The target is ribosome hibernation promoting factor from the Bacteroidota/Chlorobiota group.

Target sequence: MNIYITARHFKAHETLRAYAFDSLNKMEKYYDGILSADLILSFEKSRNSIKAAELVVKVQGSVLKALEKTDDYIKSIDAAVIKVERQLEKYKSKHEQKDKKVIRKTREKI

Starting binder sequence: SREEIVEEFRRLFERLVPRMSREEVSAVLSILYDMYAEAEAAGDEERKELASEIFRALYDVLSQ

The predicted pose of the binder on its target:
């Protein structure tokens, strides 16, 4: 599926890019309804070393988002993935409940 | 130690995950999210990082 990683106004080291890709790829392999995953890495230009990860995941009918700011890109990516994964679990649960309900009603008619 | 705890969870996941249904895996993920969210709300950075590392260990095993 489509995974996009963008580093705004800095060059992300290859180990950071590999970590980000691996994290999104694992999420996509586990959740088979993901249409795209976009991760934007940025920093605040102040003297504070605030490193941001914004994750936008598109599924059918919804866009799931998290923006996490910590002192470390790895921590920010991990937090963003955890927050979006929670949304994915809720999304999947609602879809599975609807599908099971429809299937059960159809079987009862037969 | 945190490292020991994470390694114990990794070994547990390696043993159990191959026999778990997707619903069981989803329940474990929900428990880890709750642990993370509770630690975040309490400002407990050490426990938040522990939950994050256990979460990562589970994902490592799921991708094998």
């Amino acid at each position: 599926m489509n995974i996009y990683i963008t580093a705004r106004h800095f060059k992300a080291h290859e180990t950071l890019r590999a970590y980000a890709f691996d994290s999104l790829n694992k999420m996509e392999k586990y959740y088979d309804g993901i249409l795209s995953a976009d991760l934007i890495l940025s920093f605040e230009k102040s003297r504070n070393s605030i490193k941001a990860a914004e994750l936008v995941v598109k599924v059918q009918g919804s866009v799931l988002k998290a923006l996490e700011k910590t002192d470390d890109y790895i921590k920010s990516i991990d937090a963003a993935v955890i927050k979006v994964e929670r949304q994915l679990e809720k999304y999947k649960s609602k879809h599975e409940q609807k599908d099971k309900k429809v299937i059960r009603k159809t079987r009862e008619k037969i | 130690s945190r490292e020991e705890i994470v390694e114990e969870f990794r070994r547990l996941f390696e043993r159990l995950v191959p026999r778990m249904s997707r619903e069981e895996v989803s329940a474990v993920l929900s428990i880890l999210y709750d642990m993370y969210a509770e630690a975040e709300a309490a400002g407990d950075e050490e426990r938040k990082e522990l939950a994050s590392e256990i979460f990562r260990a589970l994902y490592d095993v799921l991708s094998q």

All structures and changes in binding described here come from computation, not from measurement.

## Variant 1: positions 29 and 33

The starting design serves as the first parent and receives two substitutions in its second helix, L to I at position 29 and Y to K at position 33. In the parent, L29 rests against target Y30, and Y33 lies against target I82, K83 and R86.

The pair is computed to be unfavorable, and the parent is retained. The variant has no reliable binding pose. Lysine removes an aromatic surface and brings positive charge toward target K83 and R86, a plausible cost, but its effect cannot be separated from that of the branched isoleucine.

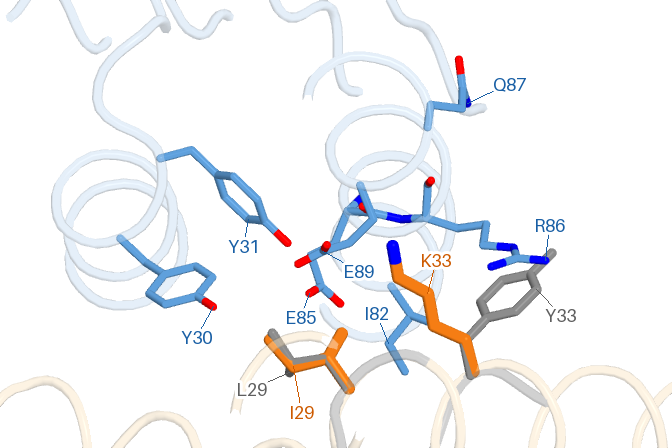
L to I at position 29 and Y to K at position 33, overlaid on the parent's pose near target Y30, I82 and R86, with old side chains in gray, new ones in orange and target residues in blue. Each close-up shows one of several predicted models, with close polar atoms joined by dashes; the text goes by what most predictions agree on, which may be fewer bonds.

## Variant 2: positions 29 and 56

This variant combines L to W at position 29 with R to I at position 56, in the third helix. The parent's L29 touches target Y30, while R56 both contacts and hydrogen-bonds to target Y19 and forms a salt bridge with target D78.

Together the substitutions are computed to be unfavorable, and neither is kept. No dependable pose emerges. Isoleucine cannot make the polar interactions of arginine, and tryptophan may be too bulky beside target Y30; either or both could be responsible.

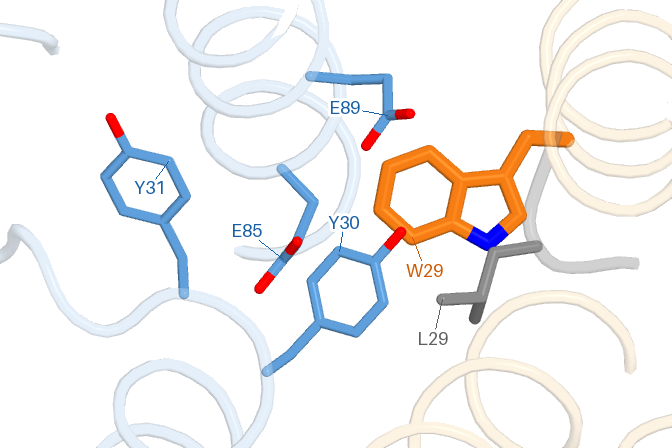
L to W at position 29, with target Y30, Y31, E85 and E89.

## Variant 3: position 40

The substitution is E to S at position 40, in the second helix. The glutamate has mixed surroundings, forming a salt bridge with target K83 while lying near the like charge of target E68.

Serine is computed to be unfavorable, so E40 stays. The placement of the binder becomes uncertain. A short, neutral side chain would remove both the attraction and the repulsion, and the result suggests that the bridge to target K83 matters more.

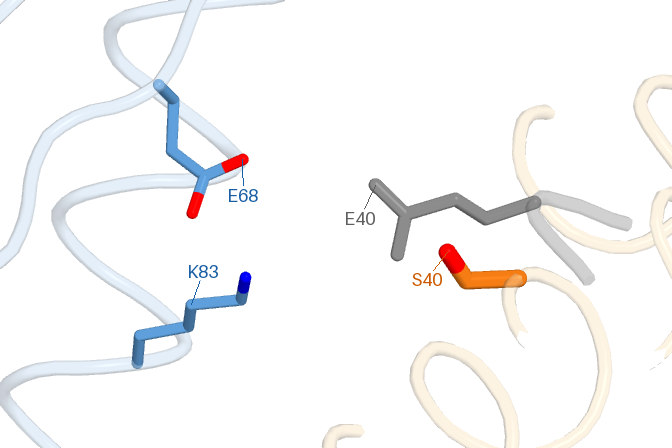
E to S at position 40, with target E68 and K83.

## Variant 4: position 60

Near the end of the third helix, D to R at position 60 reverses a charge. The parent's aspartate pairs with target K26 but also sits close to the acidic target D22.

The reversal is computed to be unfavorable and is discarded. It yields no trustworthy pose. Although arginine could in principle complement target D22, it would replace attraction to target K26 with repulsion, which probably dominates.

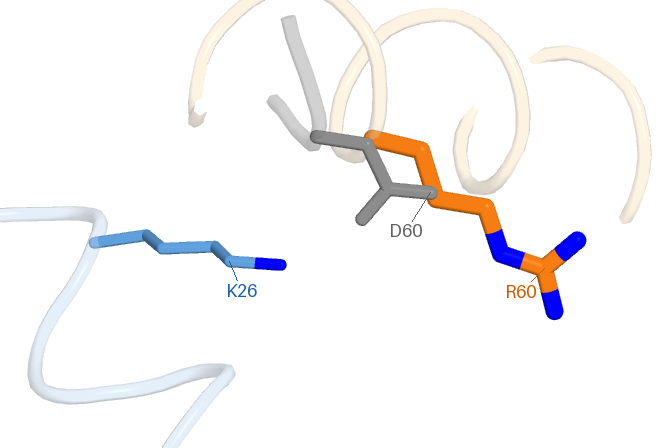
D to R at position 60, with target K26.

## Variant 5: position 22

The next substitution is R to G at position 22, early in the second helix. The only interaction noted for this arginine is its proximity to target K92, another positive residue.

This change is computed to be favorable, and the variant becomes the parent. G22 makes no persistent contact with the target. The likely benefit is relief of charge repulsion, although an effect of glycine on the local backbone is also possible.

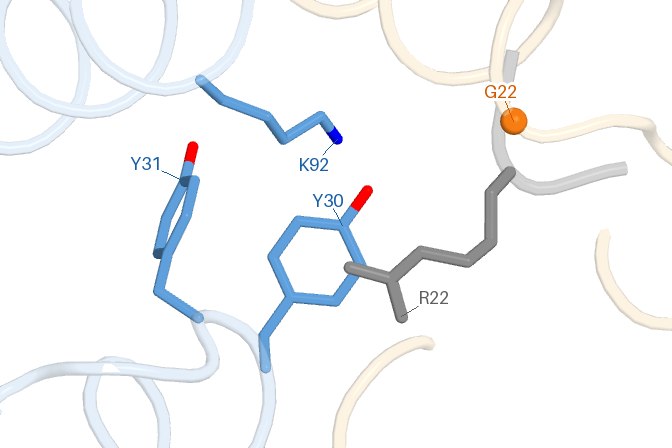
R to G at position 22, with target Y30, Y31 and K92.

## Variant 6: position 37

On the parent that now carries G22, A to D at position 37 adds a negative charge to the second helix. The alanine has no consistent contact with the target.

The computed effect is strongly unfavorable, and the parent is unchanged. The variant cannot be placed on the target with confidence, and the contacts offer no explanation. Aspartate is generally a poorer helix former than alanine and is costly to shield from water, but how much either matters depends on its surroundings.

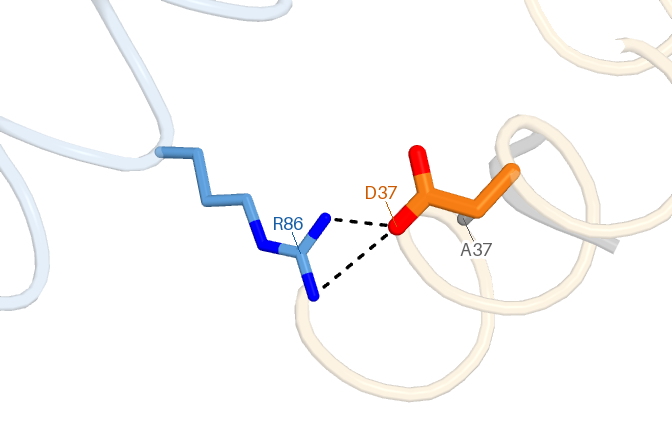
A to D at position 37, with target R86.

## Variant 7: position 56

Here the substitution is R to D at position 56. In the current parent, R56 leans on target Y19, forms a salt bridge with target D22 and hydrogen-bonds to target S23, with the like charge of target K26 nearby.

Aspartate is computed to be strongly unfavorable, and R56 remains. No reliable pose is found. The short acidic side chain would lose the reach of arginine and face a region that includes target D22 and D78. Together with variant 2, this suggests that the site prefers a long, positive side chain.

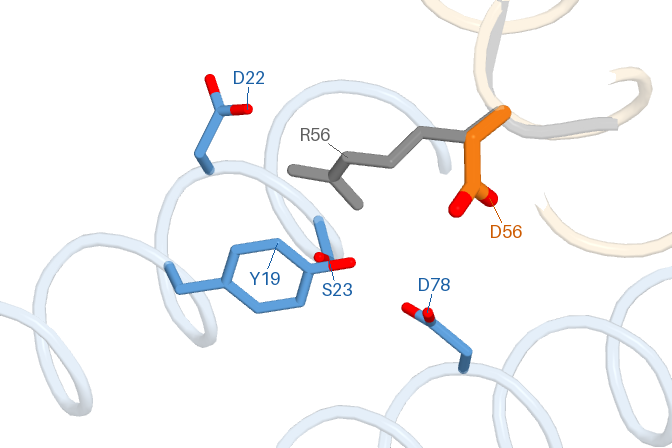
R to D at position 56, overlaid on the parent's pose, with target Y19, D22, S23 and D78.

## Variant 8: position 33

Y to F at position 33 removes a hydroxyl group and preserves the aromatic ring. The tyrosine in this parent lies against target I82 and R86.

The substitution is computed to be strongly favorable and is carried forward with G22. F33 keeps those contacts and extends to target E85 and E89, while the neighboring binder D34 gains a salt bridge with target R86. Without a hydroxyl to accommodate, the ring probably settles more closely onto target I82 and the nonpolar stems of the surrounding charged side chains.

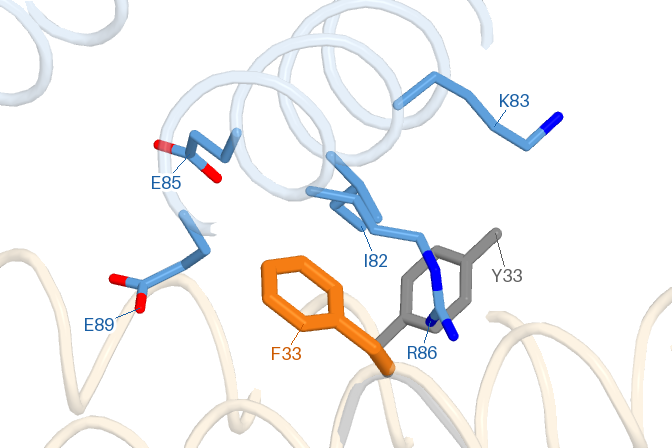
Y to F at position 33, with target I82, K83, E85, R86 and E89.

## Variant 9: positions 37 and 59

The parent with G22 and F33 receives A to D at position 37 and Y to R at position 59. A37 still has no lasting target contact. Y59, in the third helix, touches target Y30, Y31 and E85 and hydrogen-bonds to target Y31.

The combination is computed to be favorable, and both substitutions enter the parent. D37 forms a salt bridge with target R86, and R59 forms one with target E85 while lying along target K26 and Y30. The pose shifts: binder F33 gains a backbone hydrogen bond to target R86, binder Y36 reaches target K83, and binder F55 reaches target V81. Binder R56 loses its bonds to target D22 and S23, but also moves away from the like charge of target K26.

Better charge pairing is a plausible reason, though neither substitution can be credited alone. The same aspartate was computed to be strongly unfavorable in variant 6, so its effect appears to depend on F33, R59 or the shifted pose.

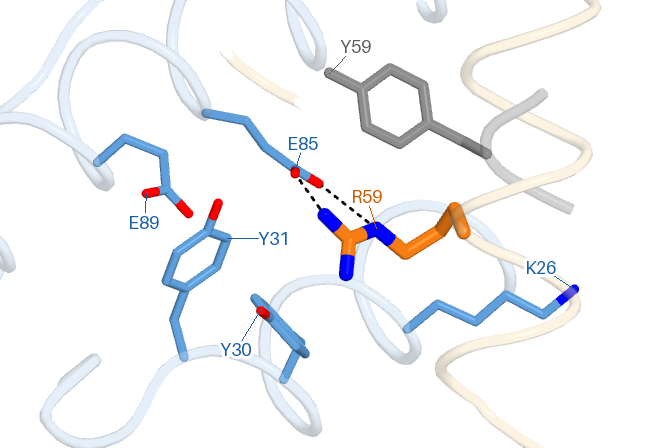
Y to R at position 59, with target K26, Y30, Y31, E85 and E89.

## Variant 10: position 33

F to L at position 33 exchanges the ring for an aliphatic side chain. The parent's F33 contacts target I82, E85, R86 and E89 and has a backbone hydrogen bond to target R86.

Leucine is computed to be strongly unfavorable, and F33 is retained. L33 touches only target I82 and R86, and the hydrogen bond is gone. A new contact between binder L29 and target Y30 does not compensate. Hydrophobicity alone seems insufficient here, probably because leucine lacks the broad, flat surface of the ring.

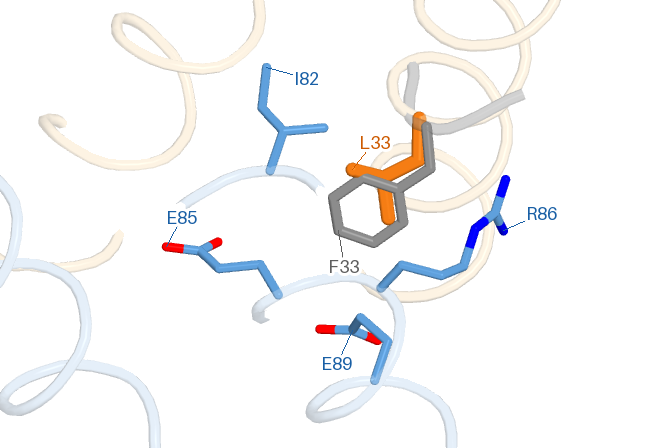
F to L at position 33, with target I82, E85, R86 and E89.

## Variant 11: positions 33 and 34

Adjacent residues change together, F to D at position 33 and D to E at position 34. In the parent, F33 covers the target patch from I82 to E89, and D34 pairs with target R86.

This variant is computed to be strongly unfavorable and is set aside. The binder adopts a different pose, in which D33 contacts target R86 and forms salt bridges with it and with target K90, while E34 has no stable partner. The new ion pairs apparently cannot replace the aromatic packing, although the change at position 34 may share the cost.

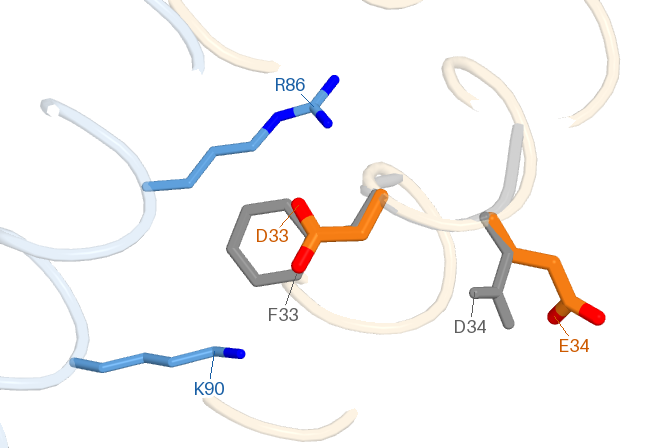
F to D at position 33 and D to E at position 34, with the parent binder overlaid on the new pose, near target R86 and K90.

## Variant 12: positions 23 and 62

The substitutions are E to H at position 23, in the second helix, and L to I at position 62, in the third. Binder E23 rests against K98 in a target loop, and binder L62 against target Y30.

The pair is computed to be about neutral, so the parent stands. The pose shifts, with H23 only grazing target D99 and I62 maintaining contact with target Y30. Both positions may be tolerant, but opposing effects could also be canceling.

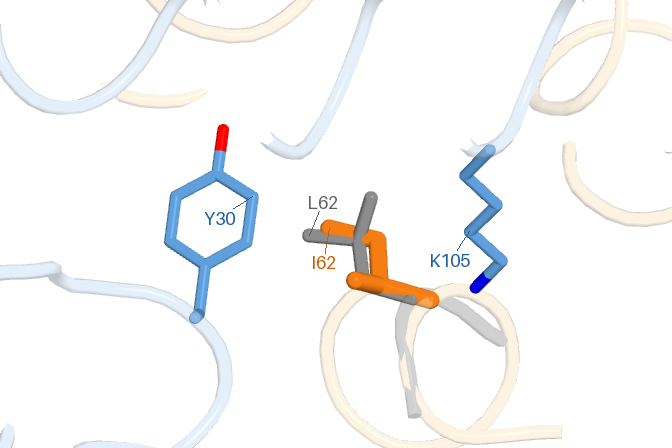
L to I at position 62, with the parent binder overlaid on the new pose, near target Y30 and K105.

## Variant 13: position 25

V to L at position 25 lengthens a hydrophobic side chain in the second helix. The valine makes only marginal contact with target Y30.

The longer residue is computed to be unfavorable and is not adopted. L25 still only brushes target Y30. Binder L29 gains contact with that tyrosine, but binder R59 loses it, and binder F55 separates from target V81. The added bulk may disturb the seating of the third helix without adding useful packing of its own.

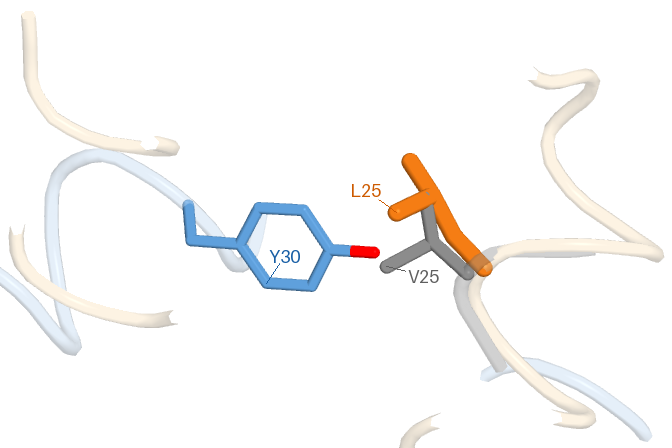
V to L at position 25, with target Y30.

## Variant 14: position 12

In the first helix, L to Q at position 12 makes a nonpolar side chain polar. The leucine lies against K109, near the target's C terminus.

Predicted binding is essentially unchanged, and the parent keeps L12. Q12 has no sustained target contact, which suggests that the contact with target K109 contributes little.

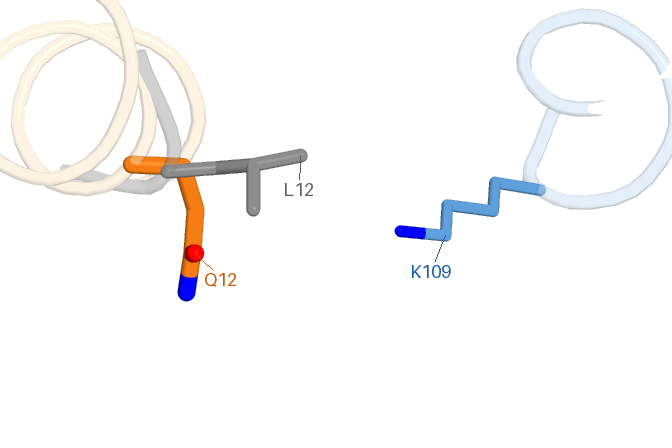
L to Q at position 12, with target K109.

## Variant 15: position 52

S to Y at position 52 places a large aromatic residue in the third helix. The parent's serine lightly touches target D78 and I82.

Tyrosine is computed to be strongly unfavorable here, and S52 stays. The variant has no well-defined pose. Since even serine reaches the target surface, there is probably too little room for a ring, which would crowd the helix that carries target D78 and I82.

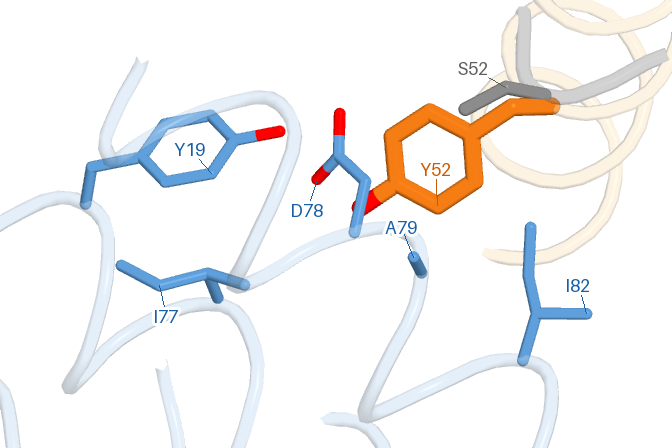
S to Y at position 52, overlaid on the parent's pose, with target Y19, I77, D78, A79 and I82.

## Variant 16: position 59

R to Q at position 59 removes a positive charge. The arginine runs along target K26 and Y30 and forms a salt bridge with target E85.

The computed effect is close to neutral, and R59 is kept. Q59 hydrogen-bonds to target E85 but lacks the packing of arginine, while binder S52 gains a hydrogen bond to target D78. These bonds may offset the losses, so a polar partner for target E85 appears sufficient even without a charge.

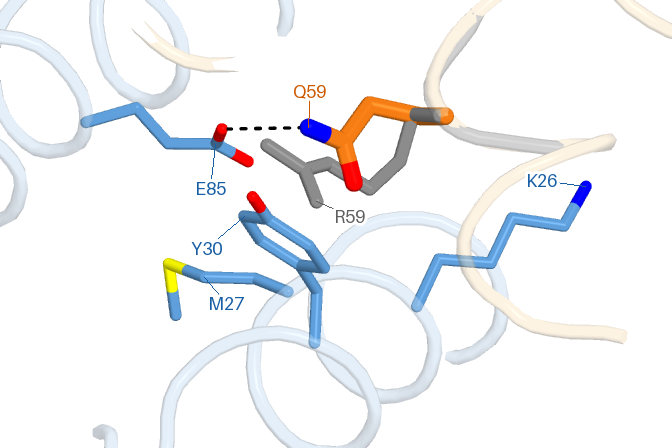
R to Q at position 59, with the parent binder overlaid on the new pose, near target K26, M27, Y30 and E85.

## Variant 17: position 33

F to H at position 33 introduces a smaller, more polar ring. The parent's phenylalanine contacts target I82, E85, R86 and E89, with a backbone hydrogen bond to target R86.

The exchange is computed to be strongly unfavorable, leaving the parent in place. H33 still touches target I82, E85 and R86, but loses target E89 and the hydrogen bond. As the pose shifts, binder F55 leaves target V81 and E85, and binder R59 leaves target Y30. Taken with the other residues tried here, this points to a need for a ring that is both large and nonpolar.

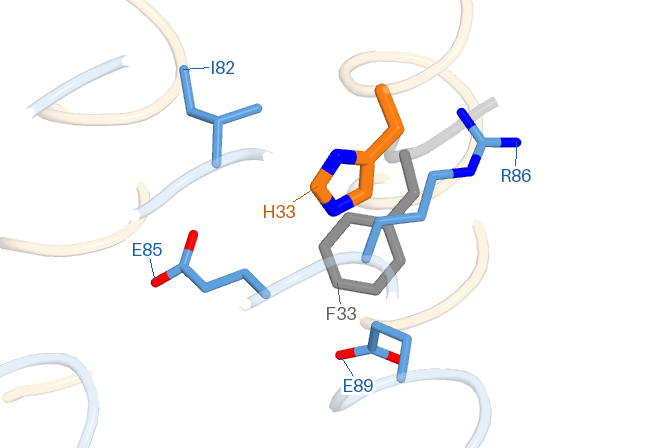
F to H at position 33, with target I82, E85, R86 and E89.

## The resulting design

The best design overall is variant 9, which carries R to G at position 22, Y to F at position 33, A to D at position 37 and Y to R at position 59. Relative to the start it is computed to be strongly favorable, and its interface is predicted with confidence.

Final binder sequence: SREEIVEEFRRLFERLVPRMSGEEVSAVLSILFDMYDEAEAAGDEERKELASEIFRALRDVLSQ

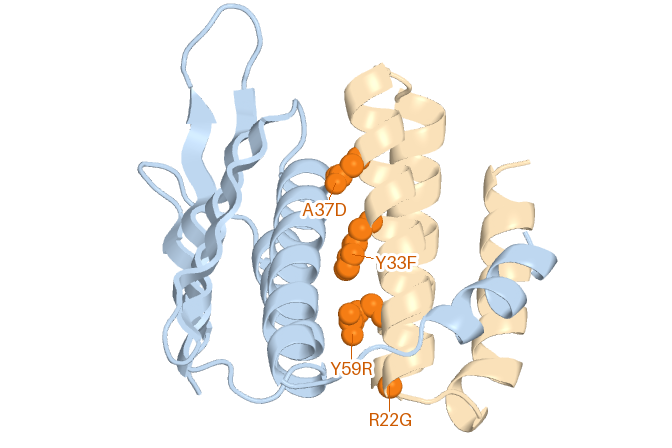
The whole final complex, with the target in pale blue, the binder in pale orange and the side chains that differ from the start as orange spheres.

## What the predictions favor

The predicted interface centers on the target helix running from K75 to K92, engaged by the binder's second and third helices. Position 33 is the clearest determinant: phenylalanine is favored over tyrosine, leucine and histidine for covering target I82, E85, R86 and E89. Binder Y36 and F55 extend this packing to target A79, V81 and K83, though neither was varied.

Around that core, the predictions favor complementary charges. Binder E40 pairs with target K83, binder D60 with target K26, and binder R56 with target D78. Binder D34 and D37 both meet target R86, but D37 is supported only in the presence of F33 and R59. Position 59 accepts arginine or glutamine as a partner for target E85, while positions 12, 23 and 62 appear more permissive.

The changes to avoid are a positive residue at position 22 near target K92, added bulk at positions 25 and 52, loss of the acid at position 40, charge reversal at position 56 or 60, and any smaller or more polar replacement for F33.